The target was a YciI family protein from Devosia sp.

Target sequence: MKFMLMLYADEKAGAAISPEDMAGFMGQLMAYQETLQKAGAFVSTAGLLPTTTAKTISNADGNLQVHDGPYADTREQFGGYFMIEAPDINEAIRLAALCPAASWGKIEIRTFA

Starting antibody Fv, with its heavy chain (HC) and light chain (LC) each numbered sequentially: VH: EVQLEQSGAELMKPGASVKISCKATGYNIKSYGSEWIKQRPGHSLEWIGEIFPGWGLAYYNEKVKGKVTFTADASSNTAYMQLSSLTSEDSAVYYCARAIDRTIYWGQGTTLTVSS VL: DIELTQSPATLSVTPGDSVSLSCRASQSVNDYLHWYQQKSHESPRLLIKYATTLESGIPSRFSGSGSGTDFTLSINSVETEDFGVYFCQQRNSYPYTFGGGTKLDIK

The predicted pose of the binder on its target:
Amino acid sequence: MKFMLMLYADEKAGAAISPEDMAGFMGQLMAYQETLQKAGAFVSTAGLLPTTTAKTISNADGNLQVHDGPYADTREQFGGYFMIEAPDINEAIRLAALCPAASWGKIEIRTFA
Amino acid sequence: EVQLEQSGAELMKPGASVKISCKATGYNIKSYGSEWIKQRPGHSLEWIGEIFPGWGLAYYNEKVKGKVTFTADASSNTAYMQLSSLTSEDSAVYYCARAIDRTIYWGQGTTLTVSS
Amino acid sequence: DIELTQSPATLSVTPGDSVSLSCRASQSVNDYLHWYQQKSHESPRLLIKYATTLESGIPSRFSGSGSGTDFTLSINSVETEDFGVYFCQQRNSYPYTFGGGTKLDIK
Repeated sequence: MKFMLMLYADEKAGAAISPEDMAGFMGQLMAYQETLQKAGAFVSTAGLLPTTTAKTISNADGNLQVHDGPYADTREQFGGYFMIEAPDINEAIRLAALCPAASWGKIEIRTFA
Repeated sequence: EVQLEQSGAELMKPGASVKISCKATGYNIKSYGSEWIKQRPGHSLEWIGEIFPGWGLAYYNEKVKGKVTFTADASSNTAYMQLSSLTSEDSAVYYCARAIDRTIYWGQGTTLTVSS
Repeated sequence: DIELTQSPATLSVTPGDSVSLSCRASQSVNDYLHWYQQKSHESPRLLIKYATTLESGIPSRFSGSGSGTDFTLSINSVETEDFGVYFCQQRNSYPYTFGGGTKLDIK
């Protein structure tokens, strides 16, 4: 089964971190990718640009609307993901708990259809 | 199978710029990224830094600050390292490697010679 | 930067001898210490990962030990194909760093 581990963190807090400290945190996140590869669970990963670059669209009744910013106004923002392969949700939770981002913010686990 | 193929040897003059390519086969550079290593004759290996195109991130050894720029082209699955303001200190073999996994997969190396 | 000090700088041996190569870190790198072999005009080859784990396809005469700051690469019964330069690398902290190398020469 495929799962998306959605990484949420406070963008303001992240922007306040020194470049040297941020490099260390990102190195831990990339080491986590190696953990997933060893478990045979790694599928893909990517980060997102800040929510200030986001656009939200709707096209109800043929009327296209485009708004700056993310759809959800949240305290912690969606900033990146890991897509993983695991036999069930319990294994996906175990793998997500190993991610350093789980201690920096939150990880939302979503199952693919 | 994973393979990394680097561009050929370069002979350059001081003050010029050069761009070394590293084409990956067997994996997506957006998911793993690329790292770069320098080896001068008679010297050890020196980690230059790495790029994670899927995260929009690049990390450089402080020793190369302002000298080196990493880029990547996802459509050709190719990573690039540009060196600027070349000096004789930049004469070395440069390796690319797949990032993250203990540098198992290395390119064949690109020899850069900088001479007047 | 984490400094890795390899000793000896050169080691001359006869095929069949057993040898140990040292790598010492200036601060703890936990088990994020890896060993590479480099032959003339070739890319480095990974031998040992995470201080002790033999990489797939590497002969069992190679082994690694240690953790924290003191690490050893051992070669039991050196073969002629083993001559070259051996590097340790830490990947615990940026910048990743290599040791100065140990050259393994035929006596």

All structures and effects on binding described here were computed, and none has been tested by experiment.

The first mutant, HC Tyr32→Arg in CDR-H1, was predicted to bind more weakly than the starting design. The tyrosine had rested against target Phe42, and the mutant could not be placed reliably on the target. A flexible, charged side chain was probably a poor substitute in this pairing of aromatic rings.

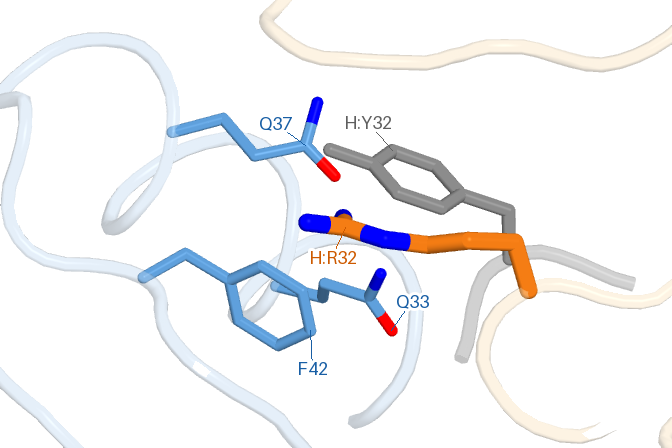
HC Tyr32→Arg is shown near target Gln33, Gln37 and Phe42, with the old side chain gray, the new one orange and target residues blue. Each close-up shows one of several predicted models, with close polar atoms joined by dashes; the text counts only contacts that most of the models share.

HC Trp55→Phe, in CDR-H2, underperformed the starting design in silico. The tryptophan had touched target Met26, Leu29, Met30, Ala46, Gly47, Gly80 and Phe82 and hydrogen-bonded to Thr45. The mutant's pose was uncertain, but phenylalanine is smaller and lacks the indole NH, suggesting that aromatic character alone was insufficient.

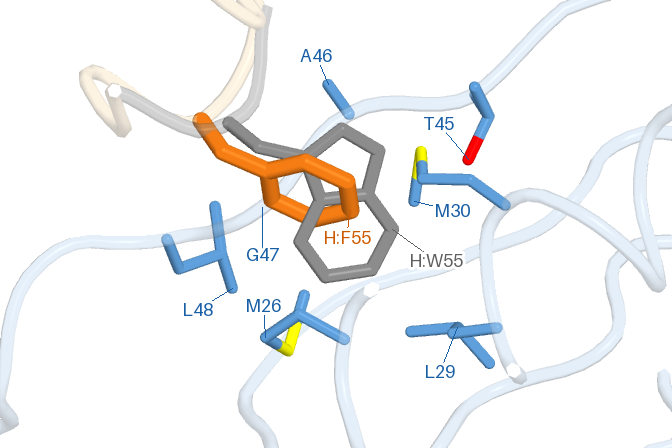
HC Trp55→Phe is shown with target Met26, Leu29, Met30 and Thr45.

With HC Gly54→Glu, also in CDR-H2, the Fv was predicted to bind more weakly than the starting design. The glycine had formed a backbone-to-backbone hydrogen bond with target Gly47, a strand residue. No dependable pose emerged, but such a close approach of main chains may leave little room for a charged side chain.

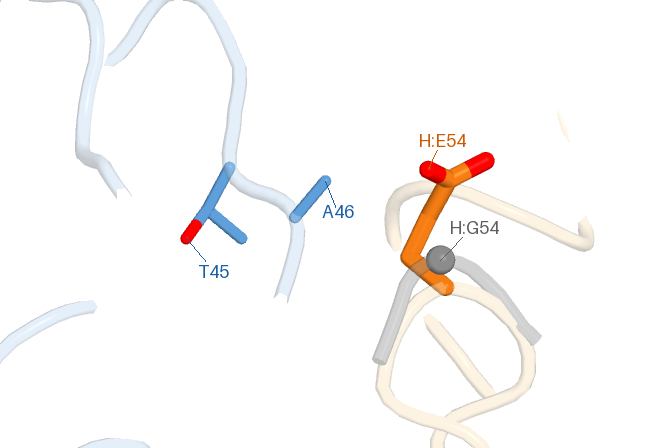
HC Gly54→Glu appears beside target Thr45 and Ala46.

HC Ser31→Pro + HC Arg102→Lys + LC Tyr94→Arg underperformed the starting design in silico. The original residues, in CDR-H1, CDR-H3 and CDR-L3 respectively, had only grazed the target, and their replacements could not be located with confidence. Proline may have strained its loop, but the loss could not be assigned to one mutation.

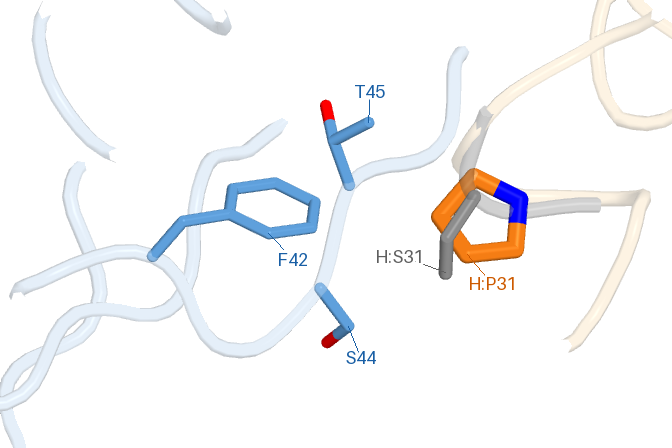
HC Ser31→Pro is drawn with target Phe42, Ser44 and Thr45.

Next came HC Trp55→Ala, which was predicted to bind more weakly than the starting design. The modeled complex was unreliable, but a methyl group could hardly span the helix and strand residues that the indole had covered, or replace its hydrogen bond to target Thr45.

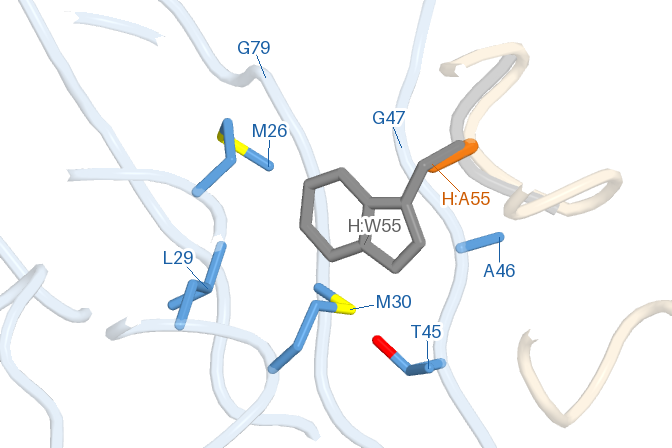
HC Trp55→Ala is shown with target Met26, Leu29, Met30 and Thr45.

The combination HC Tyr59→Asp + HC Arg102→Leu + LC Tyr50→Phe underperformed the starting design in silico. HC Tyr59 in CDR-H2 had lain against target Ala23 and Met26. LC Tyr50 in CDR-L2 had hydrogen-bonded to target Glu34 and leaned on Glu34 and Lys38, both of which HC Arg102 only brushed. A charge beside a nonpolar patch or the missing LC hydroxyl could have been costly, though no clear pose supported either explanation.

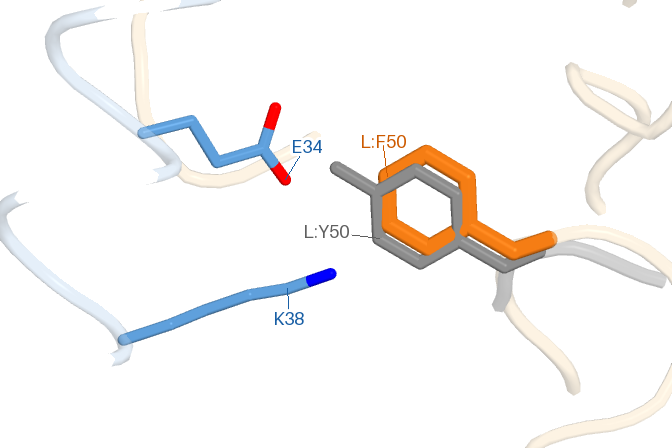
LC Tyr50→Phe appears with target Glu34 and Lys38.

HC Tyr59→Phe was predicted to bind more tightly than the starting design and became the best design so far. The ring kept its contacts with target Ala23 and Met26 and added Met22. As the pose shifted, HC Leu57 also reached target Met22 and HC Ser31 gained a hydrogen bond to the backbone of target Thr45, while HC Trp55 lost touch with target Met30. The less polar ring plausibly suited these hydrophobic neighbors, although the benefit may have come from the wider rearrangement.

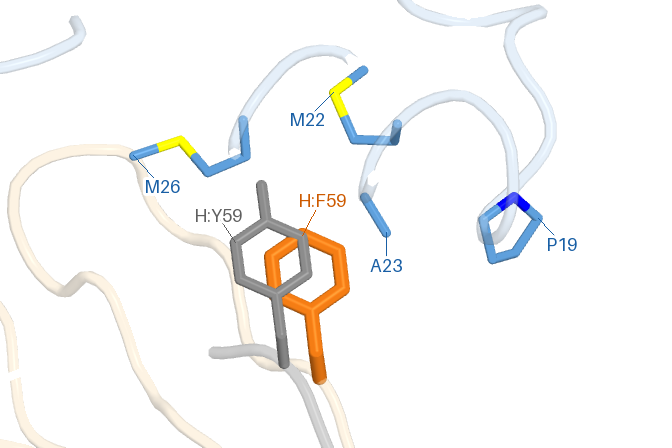
HC Tyr59→Phe is shown with target Pro19, Met22, Ala23 and Met26.

On this new background, LC Tyr50→Gln underperformed by a wide margin in silico. The tyrosine had both packed against target Glu34 and hydrogen-bonded to it, whereas the mutant found no convincing pose. Glutamine can also form hydrogen bonds, so the ring's shape or reach probably mattered.

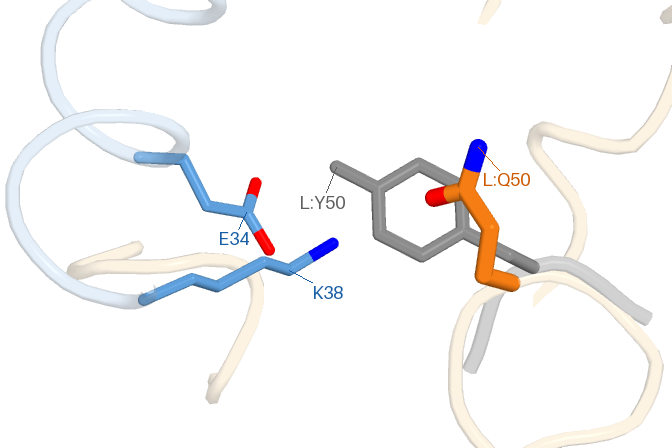
LC Tyr50→Gln is drawn beside target Glu34 and Lys38.

HC Tyr32→Phe + HC Ala99→Ile + LC Asn92→Tyr was predicted to bind much more weakly than the best design so far. HC Tyr32 had contacted target Gln37 and Phe42, while HC Ala99 in CDR-H3 and LC Asn92 in CDR-L3 had no consistent target partners. With the mutant's placement unresolved, the contacts did not reveal the cause.

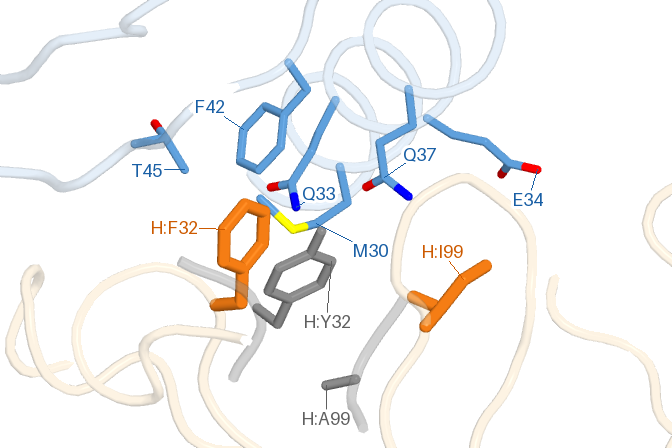
HC Tyr32→Phe + HC Ala99→Ile is shown with target Gln33, Glu34, Gln37 and Phe42.

Tried alone, HC Ala99→Ile greatly underperformed the best design so far in silico. The alanine had no persistent target contact to lose, and the mutant gave no trustworthy pose. The bulky, branched side chain may have fitted poorly among the surrounding residues of this particular design.

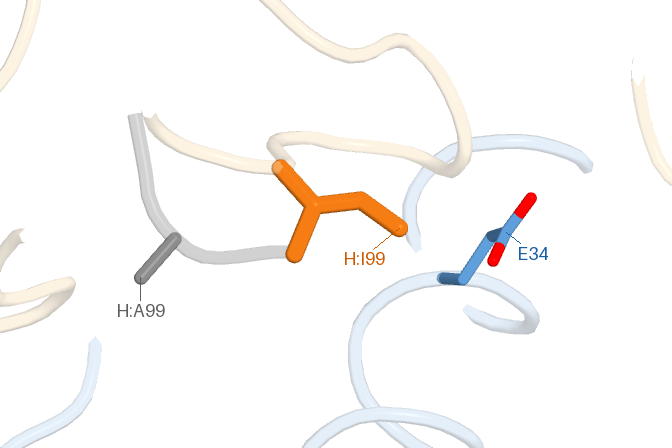
HC Ala99→Ile appears near target Glu34.

The LC Tyr50→Asp mutant was predicted to bind far more weakly than the best design so far. Like glutamine, aspartate removed the ring that had lain against target Glu34. Its negative charge may also have repelled that glutamate, though the model did not establish where it sat.

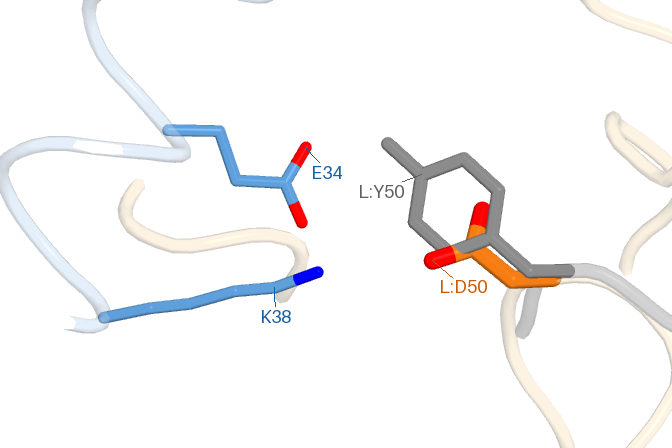
LC Tyr50→Asp is shown with target Glu34 and Lys38.

HC Tyr32→Phe + HC Phe52→Leu + HC Ala99→Ile greatly outperformed the best design so far in silico, and all three mutations were carried forward. In a shifted pose, HC Phe32 kept the contact with target Phe42, gave up Gln37 and made a backbone hydrogen bond to Gln33. HC Ile99 now packed against target Gln37 and formed a backbone hydrogen bond with it. In CDR-H2, HC Leu52 touched target Met30, where phenylalanine had touched both Met26 and Met30.

Elsewhere, HC Trp55 reached target Leu7 and regained Met30. HC Ser31 picked up target Ser44 but lost Phe42 and its hydrogen bonds to Gln33 and Thr45. Because the other two mutations had fared badly alongside LC Asn92→Tyr, the smaller HC Leu52 may have permitted a pose in which they became useful. Leucine was never tested alone, however, so the gain belonged to the combination.

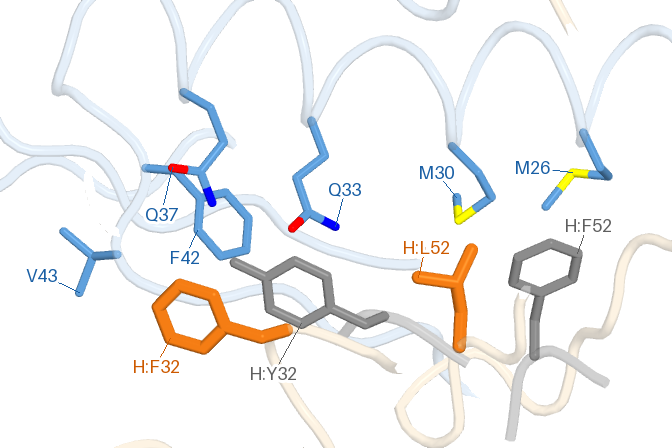
HC Tyr32→Phe + HC Phe52→Leu is drawn with target Met26, Met30, Gln33, Gln37 and Phe42.

Introduced into that design, HC Trp55→Ser gave a mutant predicted to bind much more weakly. The indole had bridged target Met26, Leu29 and Met30 on the helix and Leu7, Thr45, Ala46, Gly47 and Gly80 on the strands. Serine yielded no reliable pose, and although it can hydrogen-bond, it presumably left this largely nonpolar surface uncovered.

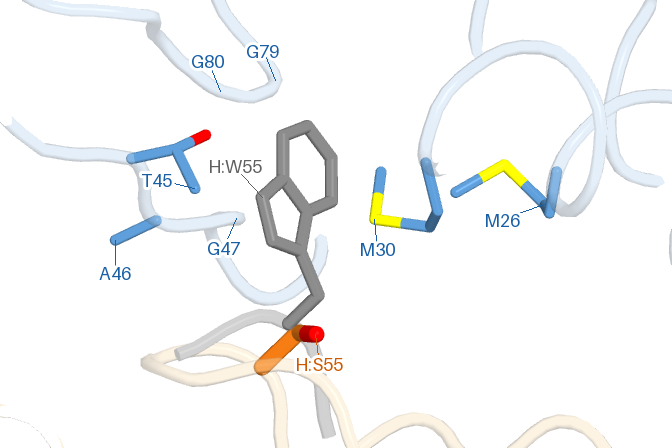
HC Trp55→Ser appears with target Met26, Met30, Thr45 and Gly80.

HC Ile99→Asp + HC Arg102→Glu + LC Tyr94→Asn sharply underperformed the best design so far in silico. HC Ile99 had engaged target Gln37, and LC Tyr94 had covered target Gly27. HC Arg102 had lain along target Lys38 and Gly40, hydrogen-bonding to the lysine's backbone. The new contacts were uncertain, but lost packing and two added negative charges in a loop near target Glu34 could both have contributed.

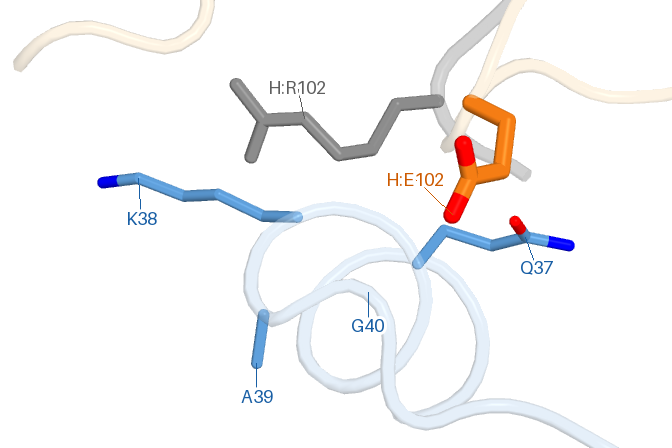
HC Arg102→Glu is shown with target Gln37, Lys38, Ala39 and Gly40.

HC Trp55→Ala, this time made in the best design so far, was predicted to bind far more weakly than its parent. No credible pose replaced the one in which tryptophan had packed broadly and hydrogen-bonded to target Thr45. The need for the large indole appeared to have survived the shifts in pose.

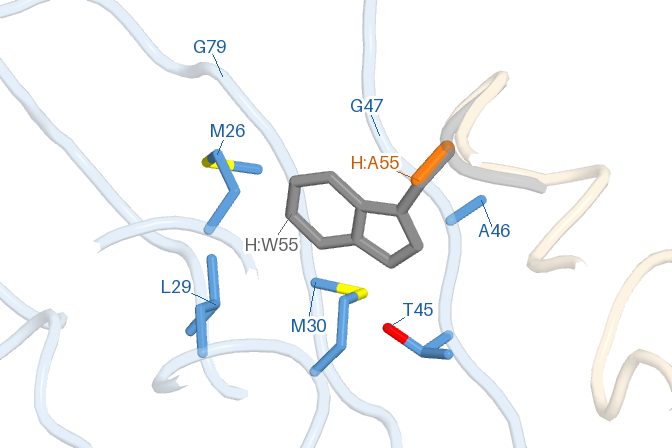
HC Trp55→Ala is drawn with target Leu29, Met30, Thr45 and Gly47.

The reversion HC Phe59→Tyr outperformed the best design so far in silico and was kept. Phenylalanine had touched target Met26, Gly27 and Met30, whereas tyrosine touched only Met30. HC Ser31 recovered its hydrogen bond to the backbone of target Thr45, and HC Leu52 gained contact with that threonine. Meanwhile, HC Trp55 lost target Met26 and Met30, and HC Arg98 lost a hydrogen bond to target Gln33. These mixed changes did not clearly explain the gain, but the ring's neighbors had changed since phenylalanine was introduced, which may have reversed the preference.

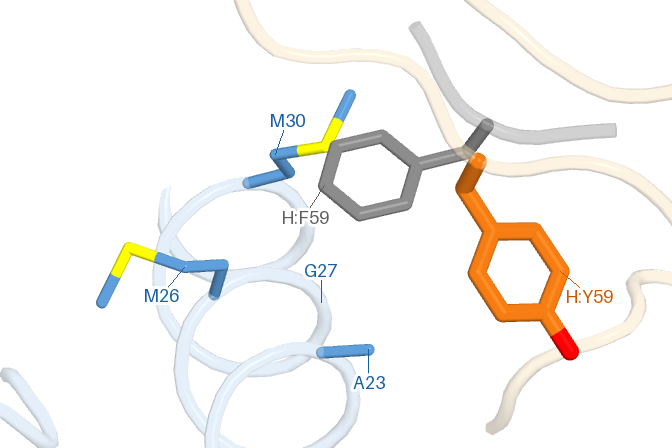
HC Phe59→Tyr is shown with target Ala23, Met26, Gly27 and Met30.

This mutant was the best design overall. It differed from the start by HC Tyr32→Phe + HC Phe52→Leu + HC Ala99→Ile and was predicted to bind much more tightly.

Final sequence: VH: EVQLEQSGAELMKPGASVKISCKATGYNIKSFGSEWIKQRPGHSLEWIGEILPGWGLAYYNEKVKGKVTFTADASSNTAYMQLSSLTSEDSAVYYCARIIDRTIYWGQGTTLTVSS VL: DIELTQSPATLSVTPGDSVSLSCRASQSVNDYLHWYQQKSHESPRLLIKYATTLESGIPSRFSGSGSGTDFTLSINSVETEDFGVYFCQQRNSYPYTFGGGTKLDIK

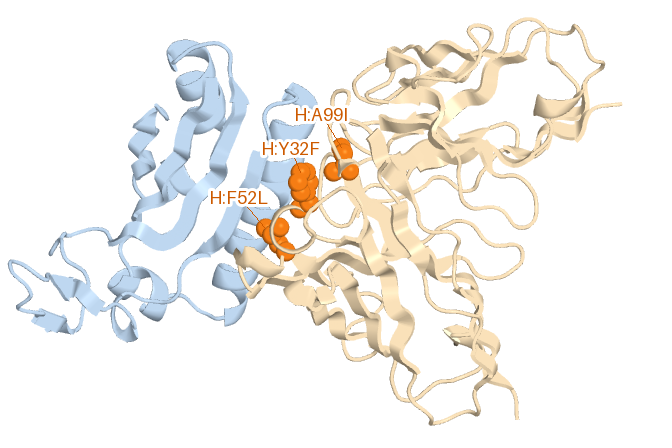
The final complex is shown with the target pale blue, the binder pale orange and the side chains that differ from the start as orange spheres.

Against this target, the predictions favored a CDR-H2 anchor, with tryptophan at HC 55 covering target Leu7, Leu29 and Thr45 through Gly47, and glycine at HC 54 pairing with the backbone of target Gly47. They also favored three nonpolar residues as a set: HC Phe32 against target Phe42, HC Leu52 against target Met30 and Thr45, and HC Ile99 against target Gln37. HC 59 suited an aromatic ring, with the choice of tyrosine or phenylalanine depending on the background.

On the polar side of the site, the models favored keeping LC Tyr50, which, like HC Arg102, ended up packing against target Lys38 and hydrogen-bonding to its backbone. The final model also held salt bridges from LC Asp31 to target Lys38 and from LC Arg91 to target Glu34, plus a possible repulsion between HC Glu35 and target Glu34, none of them probed by mutation. The predictions argued against shrinking HC Trp55, putting glutamate at HC 54 or arginine at HC 32, exchanging LC Tyr50 for a smaller polar residue, adding HC Ile99 on its own and, less certainly, making CDR-H3 more acidic.